The target is the bacterial toxin CcdB.

Target sequence: MDRRIMARYDVYEIQNSAIDFVLDIQADLLNHLKSTVVIPMVDKKHFDSEILEHLHPVINVNDQDYILVTTDLSAIPRSYLGACVCNIRKSHDLDITNALDFLFQGF

Starting binder sequence: SRLERNVAKVRFLLEAAQQASGEAQAFNILAIALYFEDALEAMDPDDPEDRRMIRDIRNEILAVLDSLDETSPEREVLKAALRALN

Predicted structure:
């Protein structure tokens, strides 16, 4: 698997973690950084916090719902990323953009 | 337009980055890169107004990054990436 072909909004497994997936939101312009910015995705059944509708969109991956926990956005080493399972840009771009706007723009 | 909206989002974060430090500033820089990339995708390369808007915001980003007191990997990588677009 050639990681240089990877695109923004790829979904990755994470090794040795209670988190099922992470969404990579790093701009391609920043692909020389050793770390990448990710948002954890948590199985909706196991999400025990209040869902803030605009900020925590629901993402469907392989017929299962996950909560995008935008408030837990963080930078992690690229070496922590496992297999890429899908890219959700075409299906969820608006939802992700709205969540990021809320986080970074305040609106 | 989508281009204009993303340029406005970048300008907001440029002001925020100038008022921030440390990790908060680094995250503002990461977000600036994201919205600038969206602006590039929205640009019509045959429209001279769109080309001017992209050139102007690119130069504004570079000027703000150069003015920051703190260095960071995010700052240096974004500066290099923007200069390579020239």
């Amino acid at each position: 698997m050639d990681r240089r072909i990877m695109a923004r909004y790829d979904v990755y497994e994470i090794q040795n973690s209670a988190i099922d997936f992470v969404l990579d939101i790093q701009a391609d312009l920043l692909n020389h950084l050793k770390s990448t910015v990710v948002i954890p995705m948590v199985d909706k059944k196991h999400f025990d916090s209040e869902i803030l509708e605009h900020l925590h969109p629901v993402i469907n991956v392989n017929d299962q719902d996950y909560i995008l926990v935008t408030t837990d956005l963080s930078a992690i080493p690229r070496s922590y990323l496992g297999a890429c399972v899908c890219n959700i840009r075409k299906s969820h771009d608006l939802d992700i953009t709205n969540a990021l706007d809320f986080l970074f723009q305040g609106f | 337009s989508r281009l204009e909206r993303n340029v406005a989002k970048v300008r907001f974060l440029l002001e925020a980055a100038q008022q921030a430090s440390g990790e908060a500033q680094a995250f503002n820089i990461l977000a600036i890169a994201l919205y600038f990339e969206d602006a590039l995708e929205a640009m019509d390369p045959d429209d001279p107004e769109d080309r001017r808007m992209i050139r102007d915001i690119r130069n504004e980003i570079l000027a703000v990054l150069d003015s920051l007191d703190e260095t960071s990997p995010e700052r240096e990588v974004l500066k290099a990436a923007l200069r390579a677009l020239n």

All structures and binding outcomes here are computed predictions, not measurements.

Step 1. Can you tell me whether the binder mutation Y35F improves or worsens predicted binding?

Prediction: It worsens it greatly, and the starting design stays. On helix 2, binder Tyr35 hydrogen-bonds to target Asp101 and to the backbone of Leu100 and Asp101. The mutant cannot be placed reliably on the target. Phenylalanine lacks only the hydroxyl, which suggests that this group's hydrogen bonds anchor the binder.

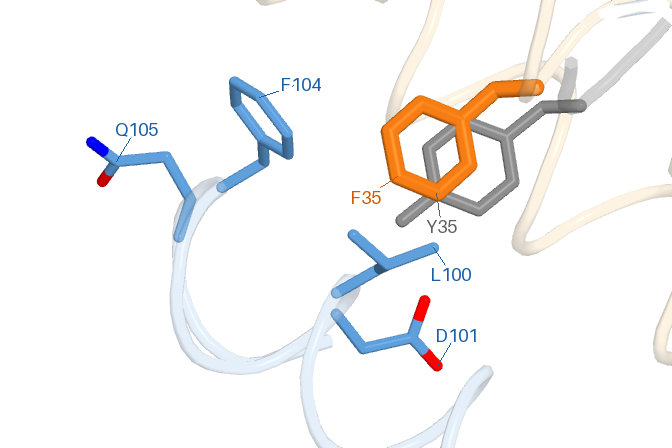
Y35F beside target Leu100, Asp101, Phe104 and Gln105, with the old side chain gray, the new one orange and target residues blue. Throughout, dashed lines are the polar contacts of just the one model drawn; a bond that most other predictions lack is treated as absent in the text.

Step 2. Which direction does modelled binding move with L34Y, D38E and E41A?

Prediction: Downward, so all are dropped. On binder helix 2, Tyr34 adds hydrogen bonds to target Tyr9 and Thr97, and Glu38 preserves the salt bridges to target Arg8 and Arg89. However, binder position 41 loses its bridge to Arg89, and binder Tyr35 its bond to target Leu100. These losses may outweigh the gains, though no single mutation can be blamed.

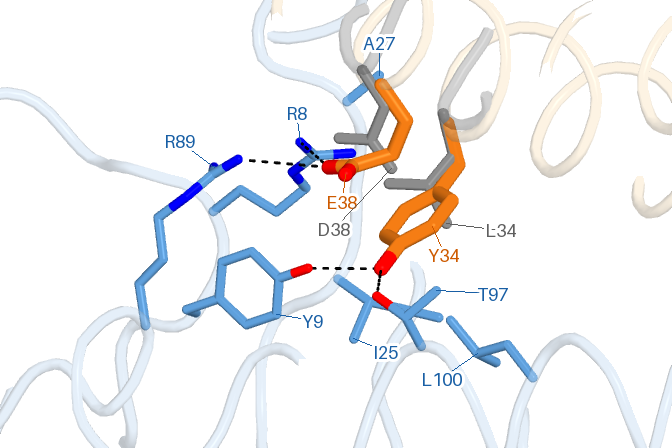
L34Y and D38E near target Arg8, Tyr9, Arg89 and Thr97.

Step 3. Could E37D give the binder a tighter hold on the target?

Prediction: No, a far looser hold is expected, and it is discarded. Binder Glu37, on helix 2, forms a salt bridge with target Arg8 and hydrogen-bonds to the backbone of target Asp28 and Leu29. No dependable complex emerges with aspartate, which has the same charge but is probably too short to serve both sites.

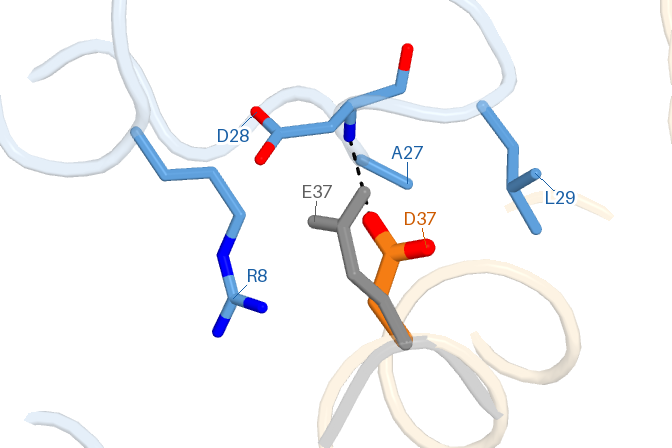
E37D beside target Arg8, Ala27, Asp28 and Leu29.

Step 4. Is it true, as my colleague thinks, that the variant with D38N and L78I binds more poorly than the running best?

Prediction: Yes, computed binding is far poorer, and neither is kept. Binder Asp38 pairs with target Arg8 and Arg89, while binder Leu78, on helix 4, rests against target Leu30. The variant's placement is uncertain. Removing a negative charge beside arginines is a plausible cause, but the altered branching at 78 could also matter.

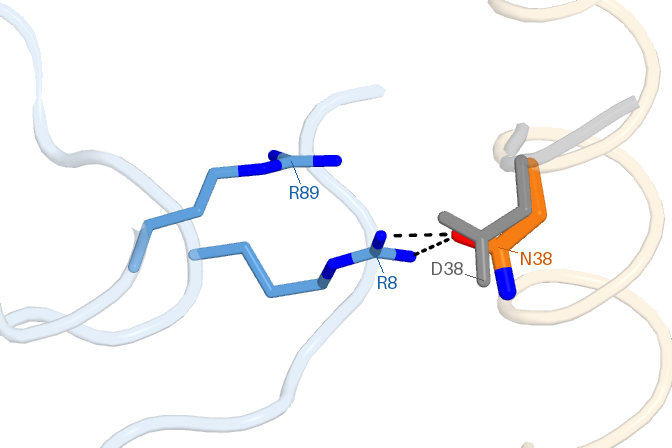
D38N beside target Arg8 and Arg89.

Step 5. Does A16Q improve or worsen predicted binding?

Prediction: It improves it and joins the running best. Neither alanine nor glutamine makes a lasting target contact from this helix 1 position. Binder Tyr35 gains packing against target Phe104, but the contacts do not clearly explain the result.

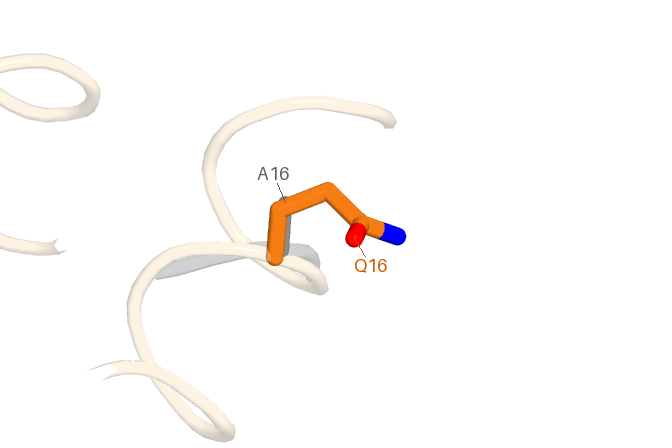
A16Q, with no target residue near enough to draw.

Step 6. Which way does modelled binding move with F12H and N28L?

Prediction: Upward, and both carry forward. On helix 1, binder Phe12 only leans against target Gln105, whereas histidine's polar ring also hydrogen-bonds to it. Binder position 28 has no consistent contact before or after, while binder Leu13 gains contact with target Phe104. The new hydrogen bond may help, but the two mutations' effects cannot be separated.

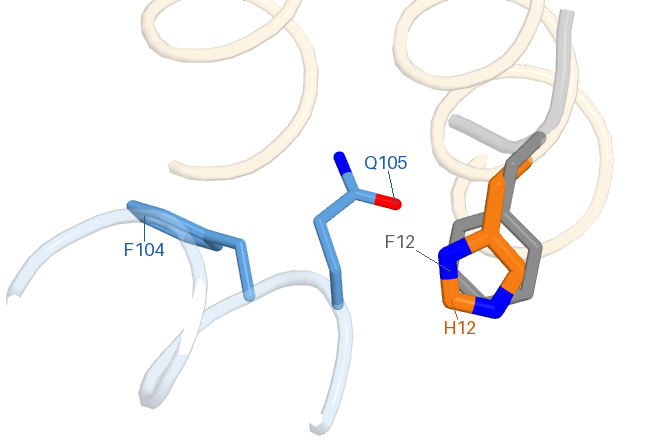
F12H beside target Phe104 and Gln105.

Step 7. Could A31F tighten the binder's hold?

Prediction: No, the predicted hold is looser, so alanine stays. On helix 2, binder Ala31 touches target Phe104, and phenylalanine also reaches target Ile25 and Leu73. Yet binder Lys9 and His12 lose their hydrogen bonds to target Gln105. The ring suits this nonpolar patch chemically, but its bulk may displace helix 1.

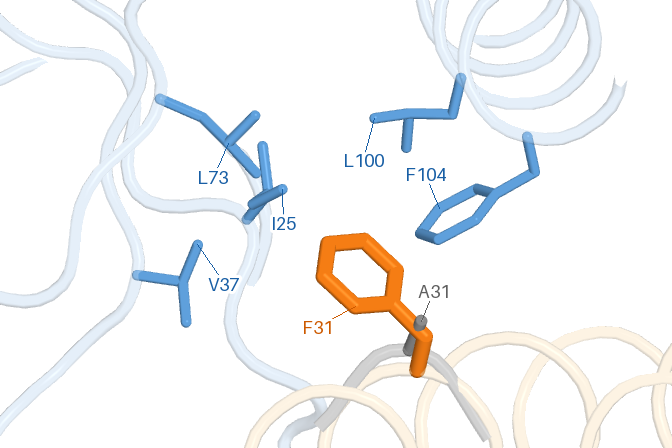
A31F among target Ile25, Leu73 and Phe104.

Step 8. My colleague thinks the variant with L13T, Y35V and E37I binds more poorly than the running best. Do you agree?

Prediction: Yes, it is expected to bind far more poorly and is set aside. The mutations replace binder Leu13, which lies against target Phe104, and remove the hydrogen-bonding groups of binder Tyr35 and Glu37. No trustworthy binding arrangement results. Steps 1 and 3 suggest that either polar loss could be enough.

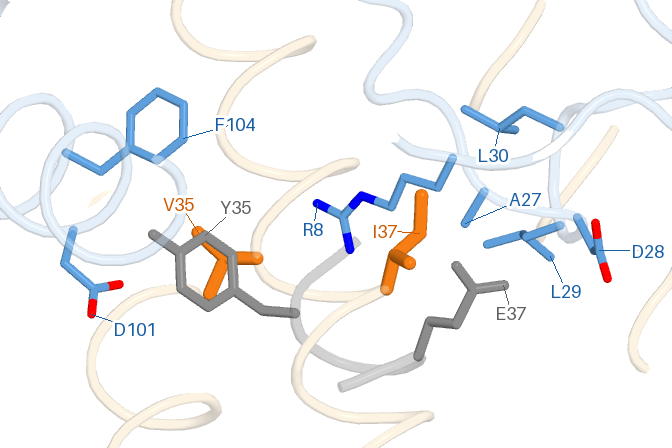
E37I and Y35V near target Arg8, Asp28, Leu29, Asp101 and Phe104.

Step 9. Can you tell me whether A31I, L34A and P73S improve or worsen computed binding?

Prediction: They improve it, and all enter the running best. Binder Ile31 keeps the contact with target Phe104. Binder Ala34 trades leucine's packing against target Arg8 and Ala27 for a backbone hydrogen bond to Arg8. Binder position 73, on helix 4, only grazes target Leu33 either way. Moderate bulk at 31 with less at 34 may seat helix 2 better.

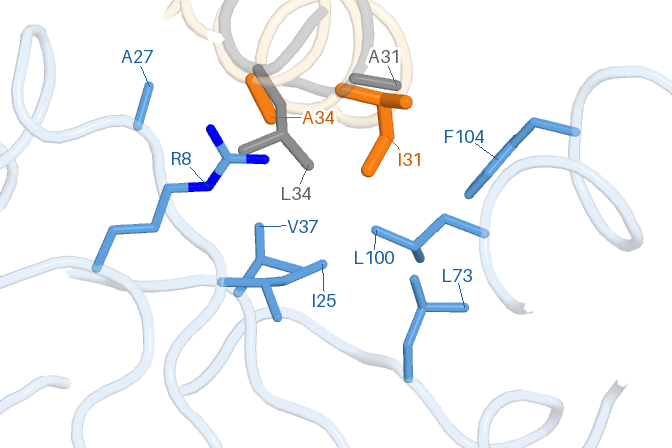
L34A and A31I near target Arg8, Ala27, Leu73 and Phe104.

Step 10. In which direction do Q16Y and Y35W move predicted binding?

Prediction: Sharply downward, so both are rejected. In the running best, binder Gln16 now hydrogen-bonds to the backbone of target Phe104, a contact that tyrosine loses. Binder Trp35 lies against target Leu100 and Phe104 but makes none of Tyr35's hydrogen bonds. Extra aromatic surface seems a poor substitute for these polar links.

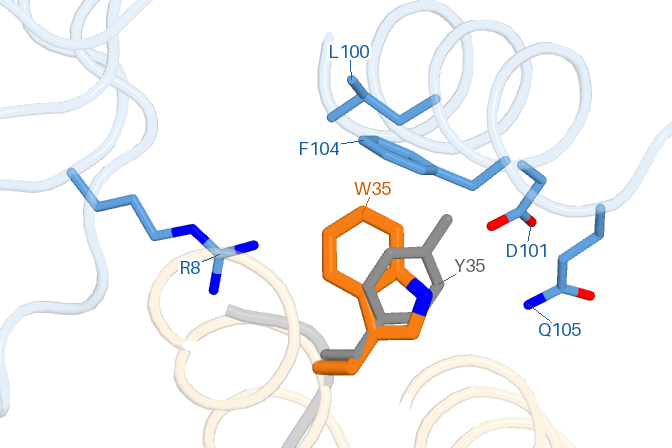
Y35W beside target Leu100, Asp101, Phe104 and Gln105.

Step 11. Could A20S, A34M and M53L give a tighter hold?

Prediction: No, the modelled hold stays similar, and the running best stands. Binder positions 20, in a loop, and 53, on helix 3, make no stable target contact. Binder Met34 exchanges the backbone hydrogen bond for packing against target Arg8, Ile25 and Leu100, while binder His12 and Gln16 lose their hydrogen bonds. Gains and losses may cancel.

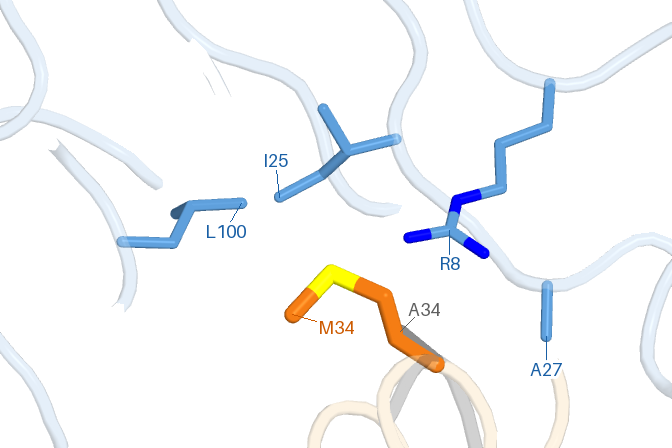
A34M among target Arg8, Ile25, Ala27 and Leu100.

Step 12. Would L13Y, L28S and E41Y weaken binding, as my colleague suspects, or would you expect otherwise?

Prediction: Computed binding is far weaker, and none is retained. Binder Tyr13 adds a hydrogen bond to target Asp101, but binder Ser28 loses leucine's light touch on target Phe104, and binder Tyr41 merely rests on target Arg89, where glutamate formed a salt bridge. Binder Lys9 and Gln16 also lose hydrogen bonds. Lost charge pairing and a shifted helix 1 could both contribute.

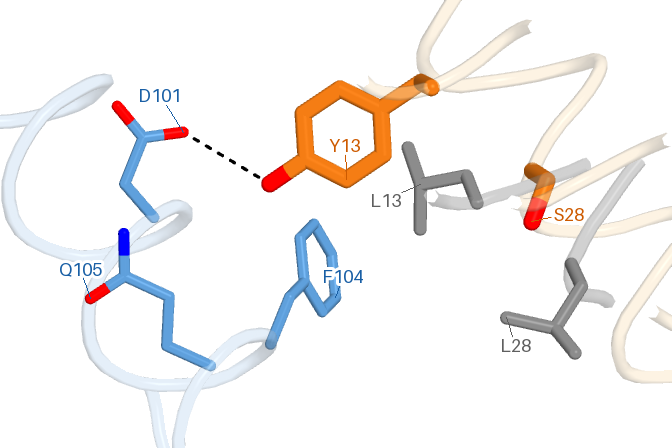
L13Y and L28S near target Asp101, Phe104 and Gln105.

Step 13. Does A80V improve or worsen modelled binding?

Prediction: Neither; it looks neutral and is not adopted. This helix 4 position has no persistent target contact with either side chain, so valine's extra nonpolar surface presumably adds nothing to the interface.

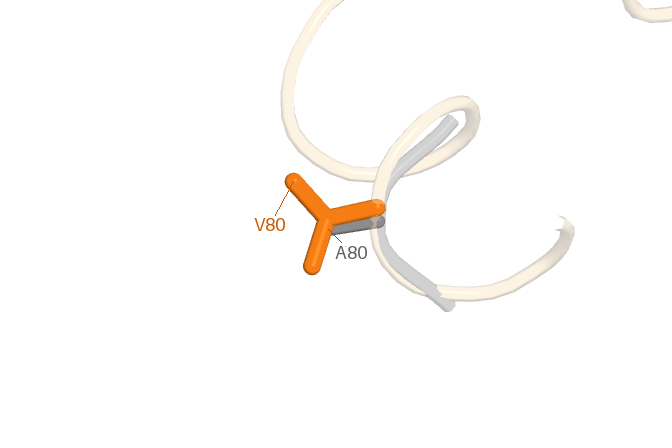
A80V, with no target residue close enough to show.

Step 14. Where does predicted binding go with I31A, A34F and S73P?

Prediction: Downward, leaving the running best unchanged. Binder positions 31 and 73 return to their starting residues and keep their contacts. Binder Phe34 adds packing against target Arg8, Tyr9, Ile25 and Leu100, but binder Gln16 loses its bond to target Phe104. Reversing the size pattern of step 9 may seat the binder less well.

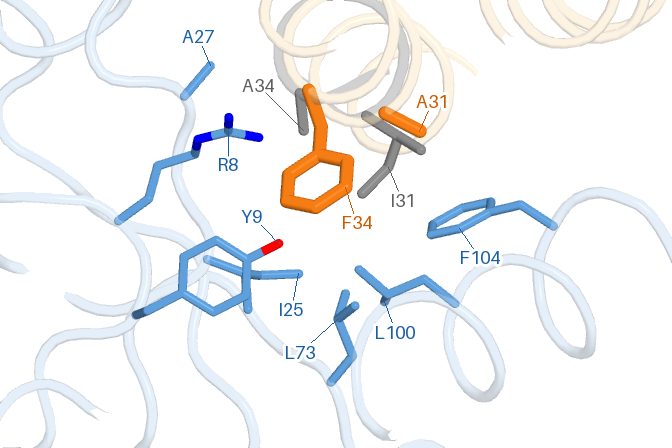
A34F and I31A near target Arg8, Tyr9, Ile25, Leu100 and Phe104.

Step 15. Could E37D, A81Q and L85R strengthen the binder's hold?

Prediction: No, the computed hold is looser, and all are dropped. Binder Asp37 keeps the hydrogen bond to target Asp28 but loses the one to Leu29 and the salt bridge to Arg8. Binder Gln81, on helix 4, adds contact with target His32, and binder Arg85, in a loop, just brushes target Leu29. As in step 3, aspartate's short reach is a likely problem.

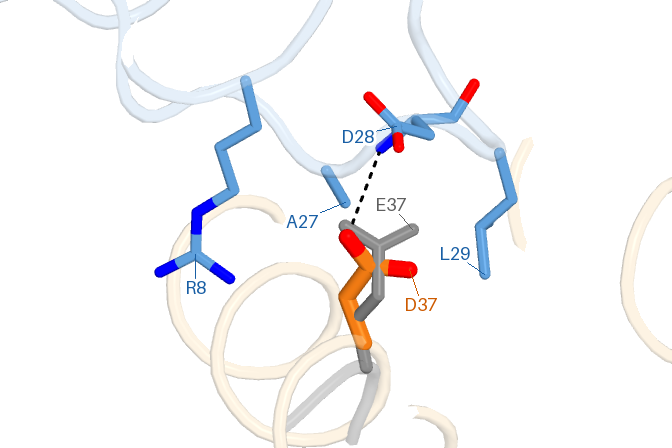
E37D beside target Arg8, Ala27, Asp28 and Leu29.

Step 16. My colleague expects poorer binding with I31Q, A33L and Y35L than with the running best. What is your opinion?

Prediction: Modelled binding is indeed far poorer, so none is kept. Binder position 31 turns polar beside target Phe104, position 33 grows beside target Leu30, and position 35 loses its ring and hydroxyl. The complex is too uncertain to read new contacts from. Given step 1, losing binder Tyr35 is the leading suspect.

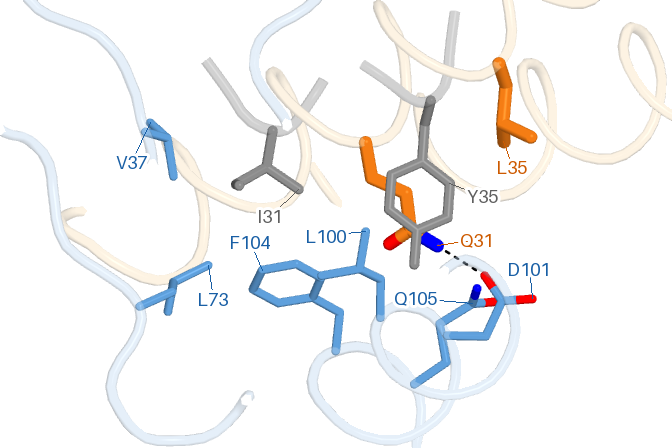
I31Q and Y35L near target Leu73, Leu100, Asp101 and Phe104.

Step 17. Can you tell me whether A24Q, F27L and L30Q improve or worsen predicted binding?

Prediction: They improve it, and all carry forward. On helix 2, binder Leu30 touches only target Val37, whereas glutamine also reaches target Gln26, Leu30 and Leu33 and hydrogen-bonds to Gln26. Binder Leu27 keeps target Val37 and Leu73 but gives up Ser74 and Ala75, and binder position 24 still has no regular contact. An amide finding a polar partner may explain the gain, though it is not tested alone.

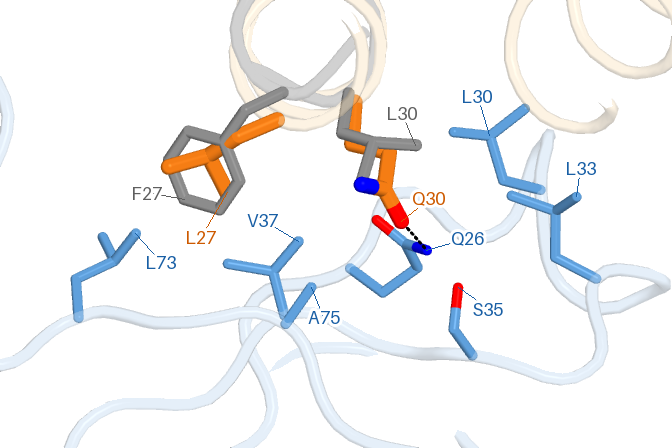
L30Q and F27L near target Gln26, Leu30, Leu33, Val37 and Leu73.

The step 17 design is the overall best and is predicted to bind far better than the start. It carries F12H, A16Q, A24Q, F27L, N28L, L30Q, A31I, L34A and P73S.

Final binder sequence: SRLERNVAKVRHLLEQAQQASGEQQALLIQIIAAYFEDALEAMDPDDPEDRRMIRDIRNEILAVLDSLDETSSEREVLKAALRALN

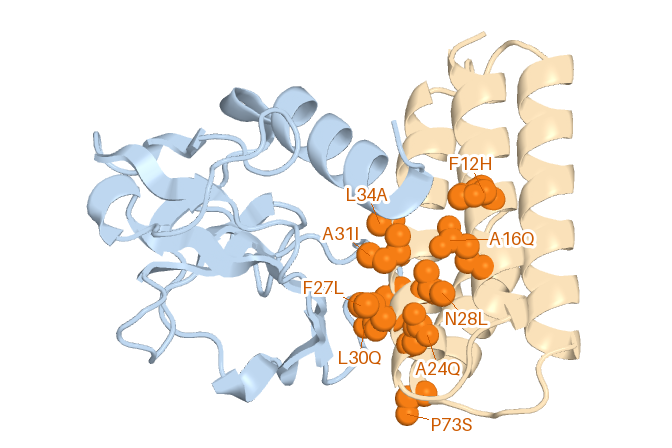
The final complex, with the target pale blue, the binder pale orange and side chains that differ from the start as orange spheres.

The predictions favor a binder anchored by Tyr35 and Glu37 on helix 2. The tyrosine hydrogen-bonds to target Leu100 and Asp101, and the glutamate spans target Arg8 and the backbone of Asp28 and Leu29. Every variant that changes either fares worse. Acidic residues at binder 38 and 41 also appear preferred opposite target Arg8 and Arg89, though that evidence comes from combined mutations.

Around these anchors, the favored design sets binder Leu13, Leu27, Leu28 and Ile31 against the nonpolar surface of target Val37, Leu73 and Phe104. Binder Ala33, Phe36, Val77, Leu78 and Ala81 cover the target loop bearing Leu29, Leu30 and Leu33. Polar partners complete the fit: binder Lys9 for target Asp101, His12 for target Gln105, Gln16 for the backbone of target Phe104, and Gln30 for target Gln26. Alanine suffices at binder 34, and methionine seems tolerated.

The predictions argue against shortening binder Glu37, replacing Tyr35, neutralizing the acids or placing aromatic rings at 31 and possibly 34, where added packing comes with lost hydrogen bonds elsewhere.